# Shaping a nanobody against a Hamadaea winged helix-turn-helix regulator

The surface covered by the nanobody consisted mostly of loops, with hydrophobic side chains lying among charged ones. It belonged to a winged helix-turn-helix transcriptional regulator from Hamadaea, of which the sequence may represent a single domain.

Target sequence: MVSLSPMSTLAATREDLSAATVGETDADPSPRRPELELNVDARTATLLDAPIRFTRREFDLLLFLTQHAGICFTRLQLLRSVWGHEFSGERTVDVHVRRVRVKLAGFGPTVSTVHGFGYRLDDVDRVRIVHVR

Starting nanobody: QVQLQESGGGLVQAGGSLRLSCTTSGFTFSEAAHSWFRQAPGEEREFVGAISRKSGRPYYADSVKGRFTISRDNAKNTFYLQMNSLKTEDTAVYYCAALKYDPSIGNIIVYWGQGTQVTVSS

Folding the sequences together gives this model.
């Protein structure tokens, strides 16, 4: 699979956002496509001004995958990175991925299954991480 | 029961215009975000445009920006897609959708219409 260059579009990191706006104005009010907003500080998610409620682990999982968009993680890696331990069954990851997918309802980024390996976040241009209320 | 019904589809020549309507019932119109999607044969459903719940801020896919306009009429519980300068690539079934937060479930519910065919001939 040809990567969509997730590093160049990687969640529009704060450095990328800053560099993209240097010398260019933020005066263009026309959003190009709807984005899922993940507010790290408030731990909220918003799509089209409608709140999406995630549990703590669903939010942590989605945030982690978004911060590492394009990178595939095994279920065990996700248990370690998101749950902080490895003794939960790997099915716990599958359940949370399914719940996140249902709540996104076909909008926002895609949590993709890489069969035989784990999960990866795709379509990172459909999600934006913000740090203030 | 929540219902969404598209209308206004049909056959139109390239360069022409068409206006789609989505009439809704069974929920508070102003509490939902409203969106249009389309699906051409053999392709996945594609986002076309949306209007946000509170601000009414519009969003468009790059492929339709400048040609399509989404709007709503709260008094008629209806939202619209005005399609100008139509191209053969715009041929698809167009679906309307409403995204409504349901506090009793604690989540968004997405309601879909049944779709209306738009065919753009050259």
């Amino acid at each position: 699979m040809v990567s969509l260059s997730p590093m160049s579009t990687l969640a529009a990191t704060r450095e990328d956002l800053s560099a993209a706006t240097v010398g260019e104005t933020d005066a263009d009010p026309s959003p190009r496509r709807p984005e899922l907003e993940l507010n790290v500080d408030a731990r909220t998610a918003t799509l089209l001004d409608a709140p999406i409620r995630f549990t703590r682990r669903e939010f942590d999982l989605l945030l982690f995958l978004t911060q590492h968009a394009g990178i595939c993680f095994t279920r065990l890696q996700l248990l370690r990175s998101v749950w902080g331990h490895e003794f939960s069954g790997e099915r716990t990851v599958d359940v949370h991925v399914r719940r996140v997918r249902v709540k996104l309802a076909g909008f926002g980024p895609t949590v993709s299954t890489v069969h035989g390996f784990g999960y990866r976040l795709d379509d990172v241009d459909r999600v934006r991480i913000v740090h203030v209320r | 029961q929540v219902q969404l019904q598209e209308s206004g589809g049909g056959l139109v020549q390239a360069g022409g215009s068409l206006r789609l309507s989505c009439t809704t019932s069974g929920f508070t119109f102003s509490e939902a975000a409203h969106s249009w999607f389309r699906q051409a044969p053999g392709e996945e459903r594609e986002f076309v445009g949306a209007i946000s719940r509170k601000s009414g801020r519009p969003y468009y896919a790059d492929s339709v920006k400048g040609r399509f306009t989404i709007s709503r009429d709260n008094a008629k519980n209806t939202f619209y897609l005005q399609m100008n300068s139509l191209k053969t690539e715009d041929t698809a079934v167009y679906y309307c959708a409403a995204l409504k937060y349901d506090p009793s479930i604690g989540n968004i519910i997405v309601y879909w219409g049944q779709g209306t065919q738009v065919t753009v001939s050259s």

Numbering runs sequentially along each chain, without an antibody scheme. Initially, binder A33, A50, S52 and Y59 surrounded target L48, while binder S35, F37 and L99 met target F107. In CDR3, Y101 and I108 rested on target P51. All structures and the effects of all replacements were computed, not measured.

## Round 1

L99F replaced a CDR3 leucine lying against target L47 and F107. With this replacement, predicted affinity decreased, and the starting design was kept. The variant could not be placed reliably; perhaps the rigid ring fitted less well than leucine.

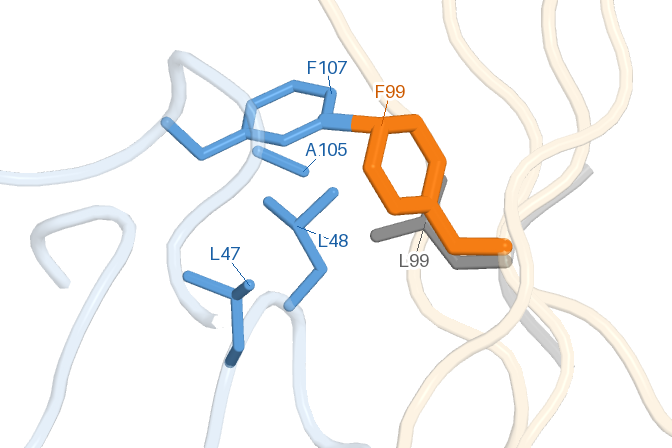
L99F beside target L47, L48 and F107, with the old side chain gray, the new one orange and target residues blue. These views use one predicted model apiece and draw its polar contacts as dashes; the text follows the consensus of the predictions, so the two can differ.

## Round 2

P58L/N107S changed a CDR2 proline grazing target P31 and a CDR3 asparagine grazing target I52, R53 and K103. The pair rendered the binder more potent in prediction and was carried forward. In a shifted pose, binder S107 met target K103 and framework F47 reached target R33, while binder L58 remained peripheral. Closer packing may have helped, though neither replacement was isolated.

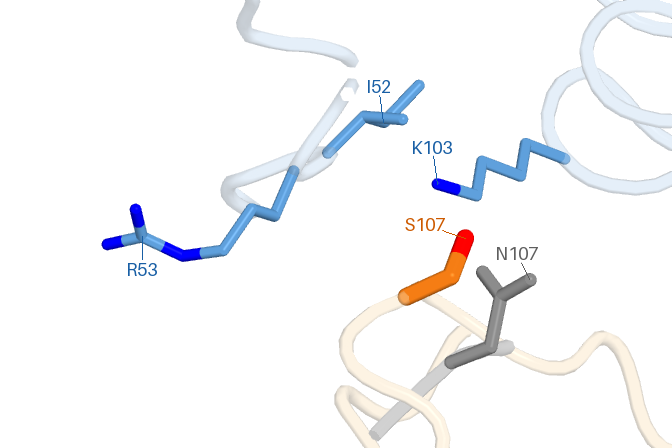
N107S beside target I52, R53 and K103.

## Round 3

I108V/V110T altered two CDR3 residues, the first touching target A50, P51 and I52, the second target A105. The variant was predicted to gain affinity and became the best design so far. Binder V108 left target I52 but formed a backbone hydrogen bond with P51. Binder T110 retained its partner, and binder R53 settled against target D49 and A50. The shorter valine may have let the backbones approach.

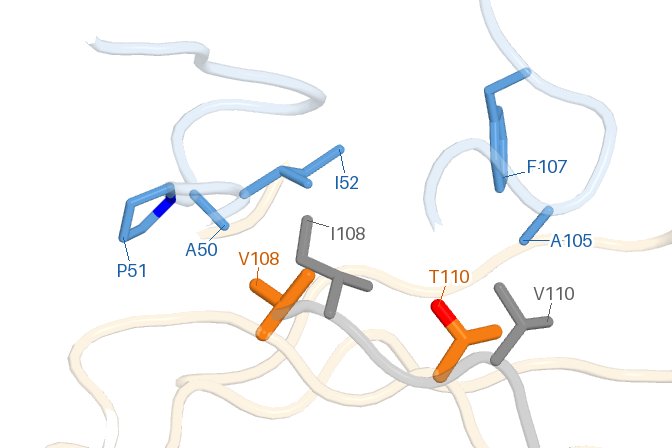
I108V/V110T beside target A50, P51, I52 and A105.

## Round 4

A50R/V108I replaced the CDR2 alanine on target L48 and the valine bonded to target P51. Predicted binding went down sharply, no reliable pose emerged, and both were dropped. Because isoleucine had been accommodated earlier, the likelier cause was a long, charged arginine beside the target's leucine.

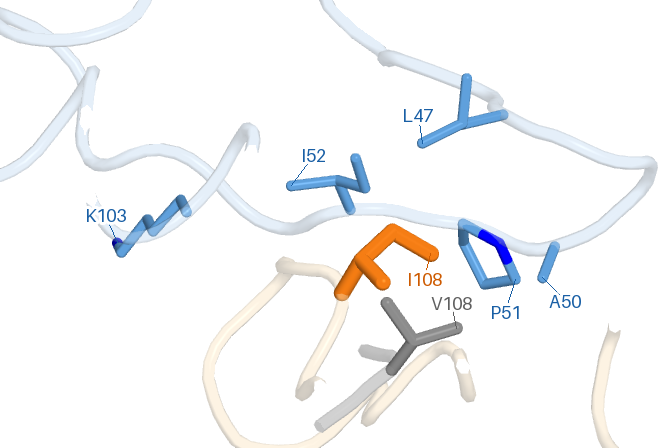
V108I laid onto the earlier pose, beside target A50, P51 and I52.

## Round 5

S55R/L99Y changed a CDR2 serine hydrogen-bonded to target D49 and the leucine contacting target L47, L48 and F107. The pair greatly reduced predicted binding and was discarded. As the binder moved, its R55 only brushed target D49, and its Y99 exchanged target L47 for A105. Lost hydrogen bonds, aromatic bulk or both could have been responsible.

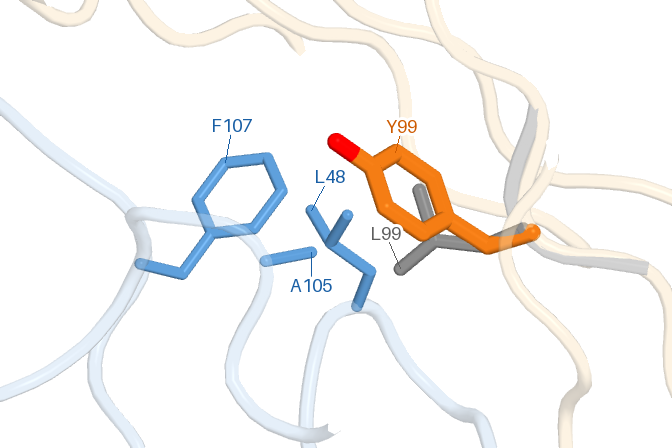
L99Y beside target L48, A105 and F107, with the old binder laid onto the new pose.

## Round 6

S52Y/I105P replaced a CDR2 serine that touched target L48 and hydrogen-bonded to D49, and a CDR3 isoleucine skimming target R53. Expected affinity decreased steeply, so neither was kept. Binder Y52 bonded to target E35 and touched F107, while binder P105 made a backbone hydrogen bond to target R53. The tyrosine may have displaced the binder, whose A50 lost target L48.

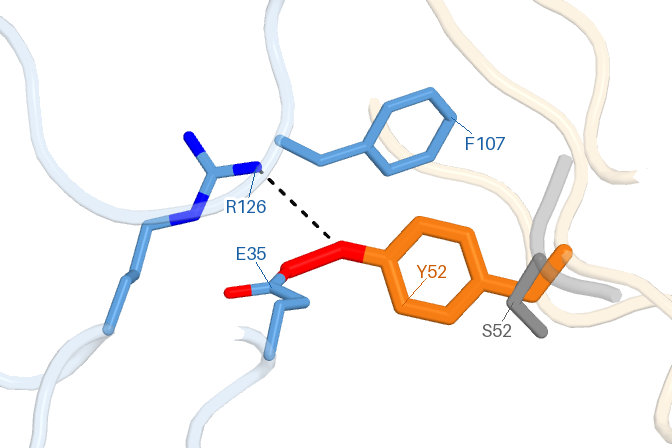
S52Y beside target E35, F107 and R126, with the old binder laid onto the new pose.

## Round 7

S52A/L99I removed the hydroxyl bonded to target D49 and reshaped the leucine on target L47, L48 and F107. It rendered the modelled binder far less potent and was rejected. No dependable pose was available to explain this, although isoleucine's branching near the backbone may have disturbed packing.

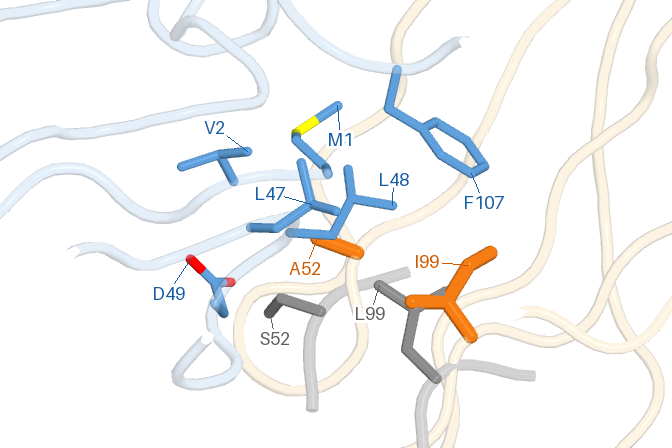
S52A/L99I beside target L47, L48, D49 and F107.

## Round 8

Y101W/S107M enlarged the tyrosine on target P51 and the serine that now touched target R53 and bonded to its backbone. The variant was predicted to lose much affinity and was set aside. Binder W101 touched target P51 and R53, and binder M107 met target K103. Hydrogen bonds from binder positions 107 and 108 disappeared, suggesting that added bulk had unseated CDR3.

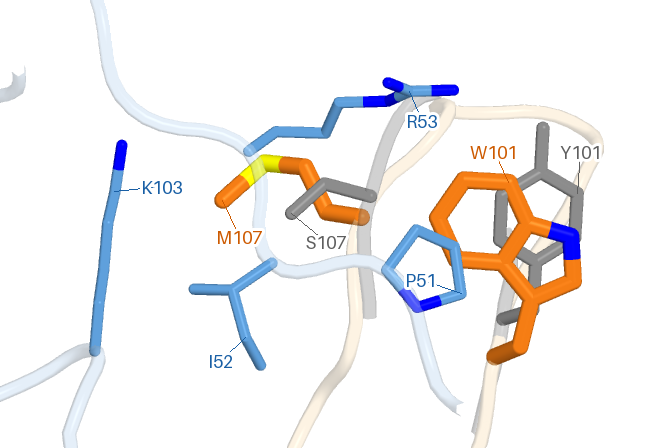
Y101W/S107M beside target P51, R53 and K103.

## Round 9

S107D alone put a charge in place of the serine bonded to target R53. Computed binding went down, and serine stayed. Aspartate kept that bond and added a salt bridge to target K103, but the pose moved, separating binder L99 from target L48 and binder Y101 from target P51. The charge pair apparently did not repay the lost packing.

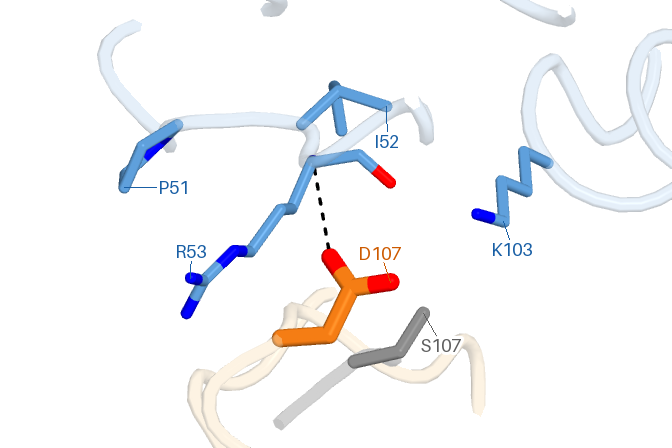
S107D beside target P51, R53 and K103.

## Round 10

R53W/I109T replaced a CDR2 arginine contacting target L48, D49 and A50, and a CDR3 isoleucine without a persistent target partner. The pair boosted predicted binding and was adopted. Binder W53 kept the backbone bond to target L48 and the packing against D49 and A50, but lost the bond to D49's backbone. Binder T109 stayed free of the target, so the contacts left the gain unexplained.

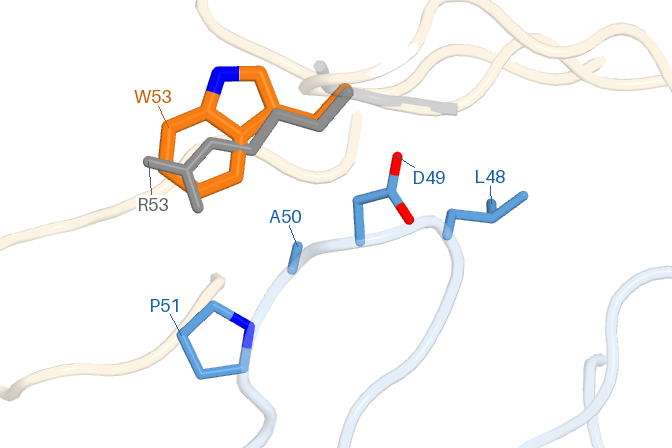
R53W beside target L48, D49 and A50.

## Round 11

S104A/S107D changed two CDR3 serines, the first without lasting target contact, the second bonded to target R53. Predicted affinity decreased, leaving the best design so far unchanged. Binder A104 found no partner and D107 kept the bond, but binder V108 lost its hold on target A50 and P51. As in round 9, aspartate seemed to disturb other contacts.

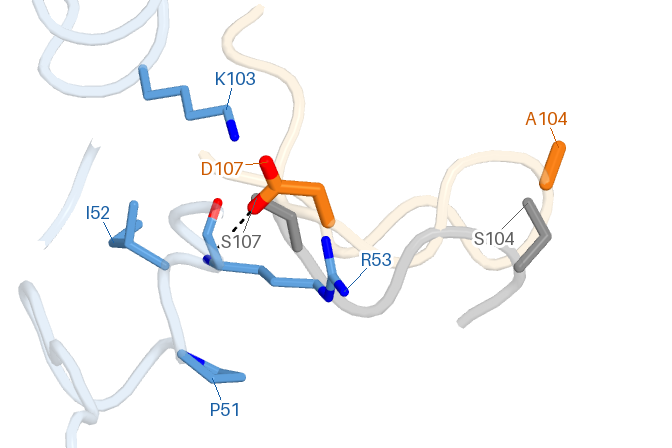
S104A/S107D with target P51, R53 and K103, the old binder laid onto the new pose.

## Round 12

A50Y/Y59Q altered two CDR2 residues on target L48, the tyrosine also covering target P31, R33 and P34. It left the binder less potent in prediction and was not retained. Binder Y50 touched target E35 and L48, while binder Q59 hydrogen-bonded to target R32 and R33. In the shifted pose, these gains probably failed to offset packing lost at binder positions 47, 52 and 59.

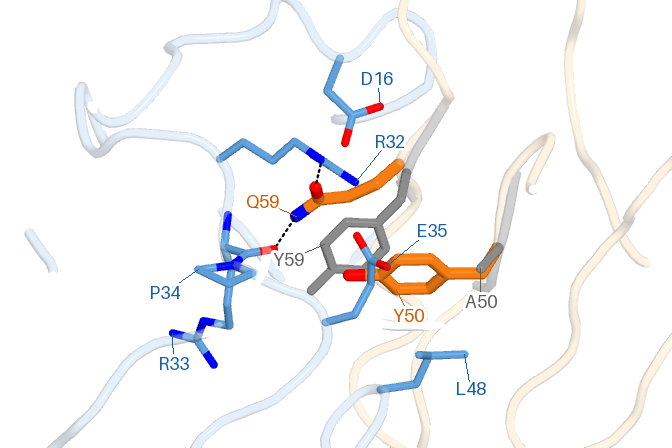
A50Y/Y59Q beside target R32, R33, E35 and L48, with the old binder laid onto the new pose.

## Round 13

S35R/S55D replaced the CDR1 serine against target F107 and the serine bonded to target D49. The variant was expected to lose substantial affinity and was abandoned. It had no trustworthy pose, but arginine could have crowded target F107, and aspartate could have repelled D49.

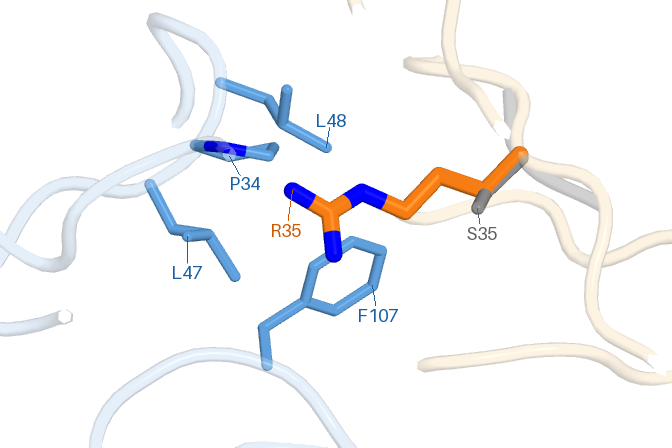
S35R laid onto the earlier pose, beside target L48 and F107.

## Round 14

S35R/R57E changed the same serine on target F107 and a CDR2 arginine on target P31. Modelled binding fell steeply, no convincing pose was found, and the pair was dropped. The recurrence cast suspicion on S35R, although it was never tested alone.

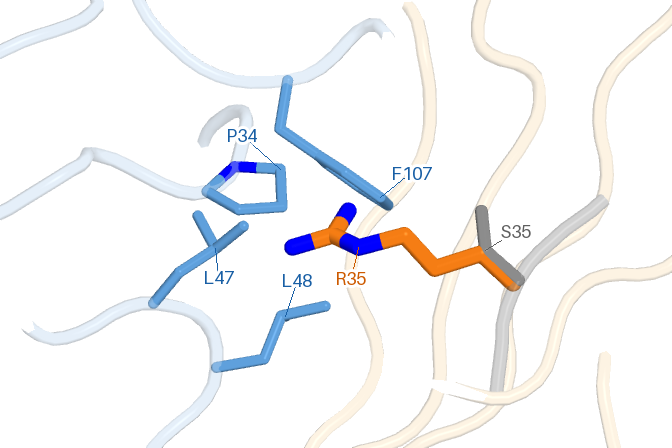
S35R laid onto the earlier pose, beside target P34 and F107.

## Round 15

A33W/S55K enlarged the CDR1 alanine on target L48 and the serine bonded to target D49. The pair strongly reduced predicted binding and was discarded. Placement was uncertain, so crowding by tryptophan and loss of the serine's hydrogen bonding both remained plausible causes.

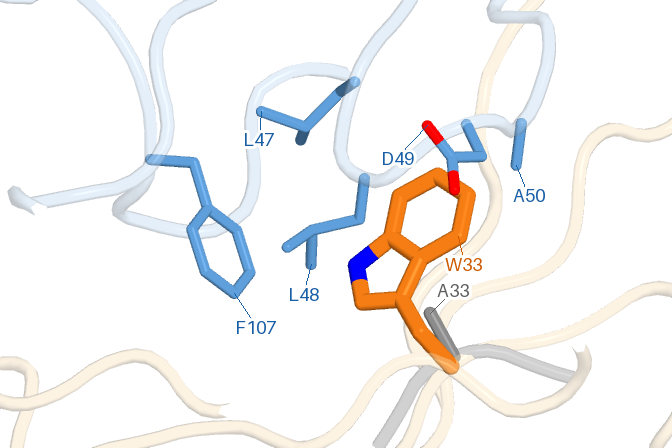
A33W laid onto the earlier pose, beside target L47, L48 and D49.

## Round 16

L99G/V108G removed side chains resting on target L47 and F107, and on target A50, respectively. Predicted affinity decreased greatly, and both side chains were retained. No reliable complex emerged, possibly because the glycines gave up hydrophobic contact and loosened CDR3.

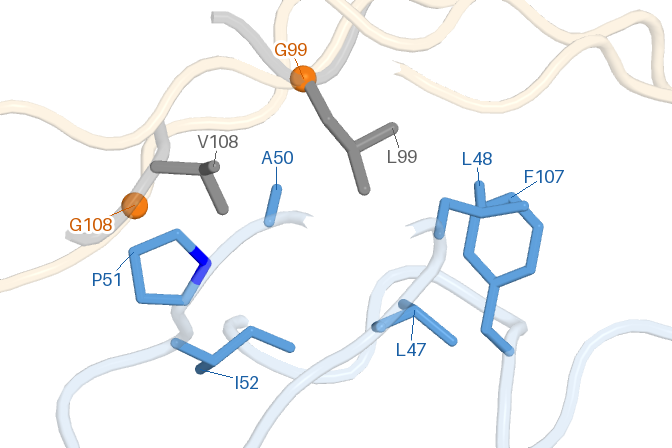
L99G/V108G laid onto the earlier pose, beside target L47, A50 and F107.

## Round 17

S52V replaced the serine touching target L48 and hydrogen-bonded to D49. It rendered the binder more potent in prediction and was kept. Valine touched only target L48, and in a shifted pose binder R57 formed a salt bridge with target D49, while approaching the like-charged R33. Binder W53 lost its backbone bond, and binder F47 left target R33 and P34. Nonpolar packing and the new bridge plausibly outweighed these losses.

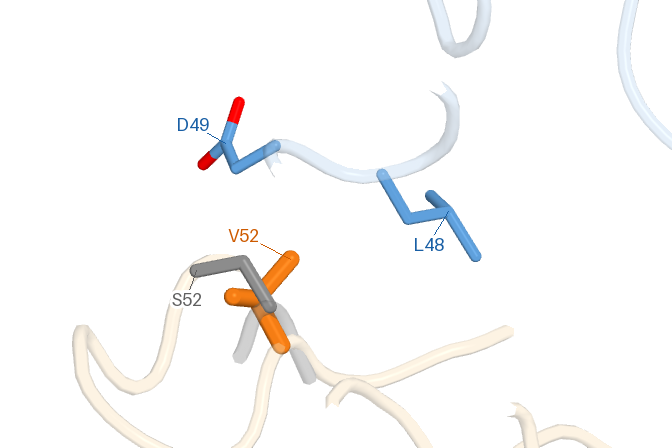
S52V beside target L48 and D49.

## What the predictions favored

The best design overall carried S52V/R53W/P58L/N107S/I108V/I109T/V110T. It was predicted to bind far better than the start, with a confidently modelled interface.

Final nanobody: QVQLQESGGGLVQAGGSLRLSCTTSGFTFSEAAHSWFRQAPGEEREFVGAIVWKSGRLYYADSVKGRFTISRDNAKNTFYLQMNSLKTEDTAVYYCAALKYDPSIGSVTTYWGQGTQVTVSS

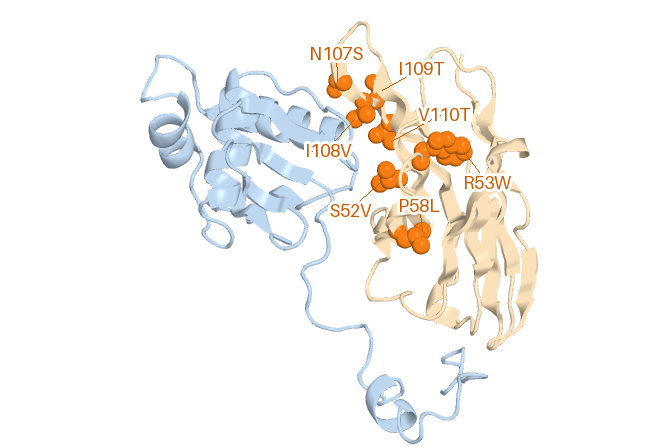
The final complex, with the target pale blue, the binder pale orange and side chains differing from the start as orange spheres.

The predictions favored a close, largely hydrophobic fit around target L48 and F107. On the binder, this meant small residues at 33, 35 and 50, valine at 52 and leucine at 99, bordered by aromatic F37, F47 and Y59. Along target P51 to R53, they favored binder Y101 with compact S107 and V108, the latter two bonding to the target backbone. Binder R57 supplied a positive partner for target D49.

They disfavored phenylalanine at binder position 99 and aspartate at 107. Paired replacements, whose effects could not be separated, also argued against bulk at 33, 35 or 50, tyrosine at 52, either charge at 55, and glycine at 99 and 108.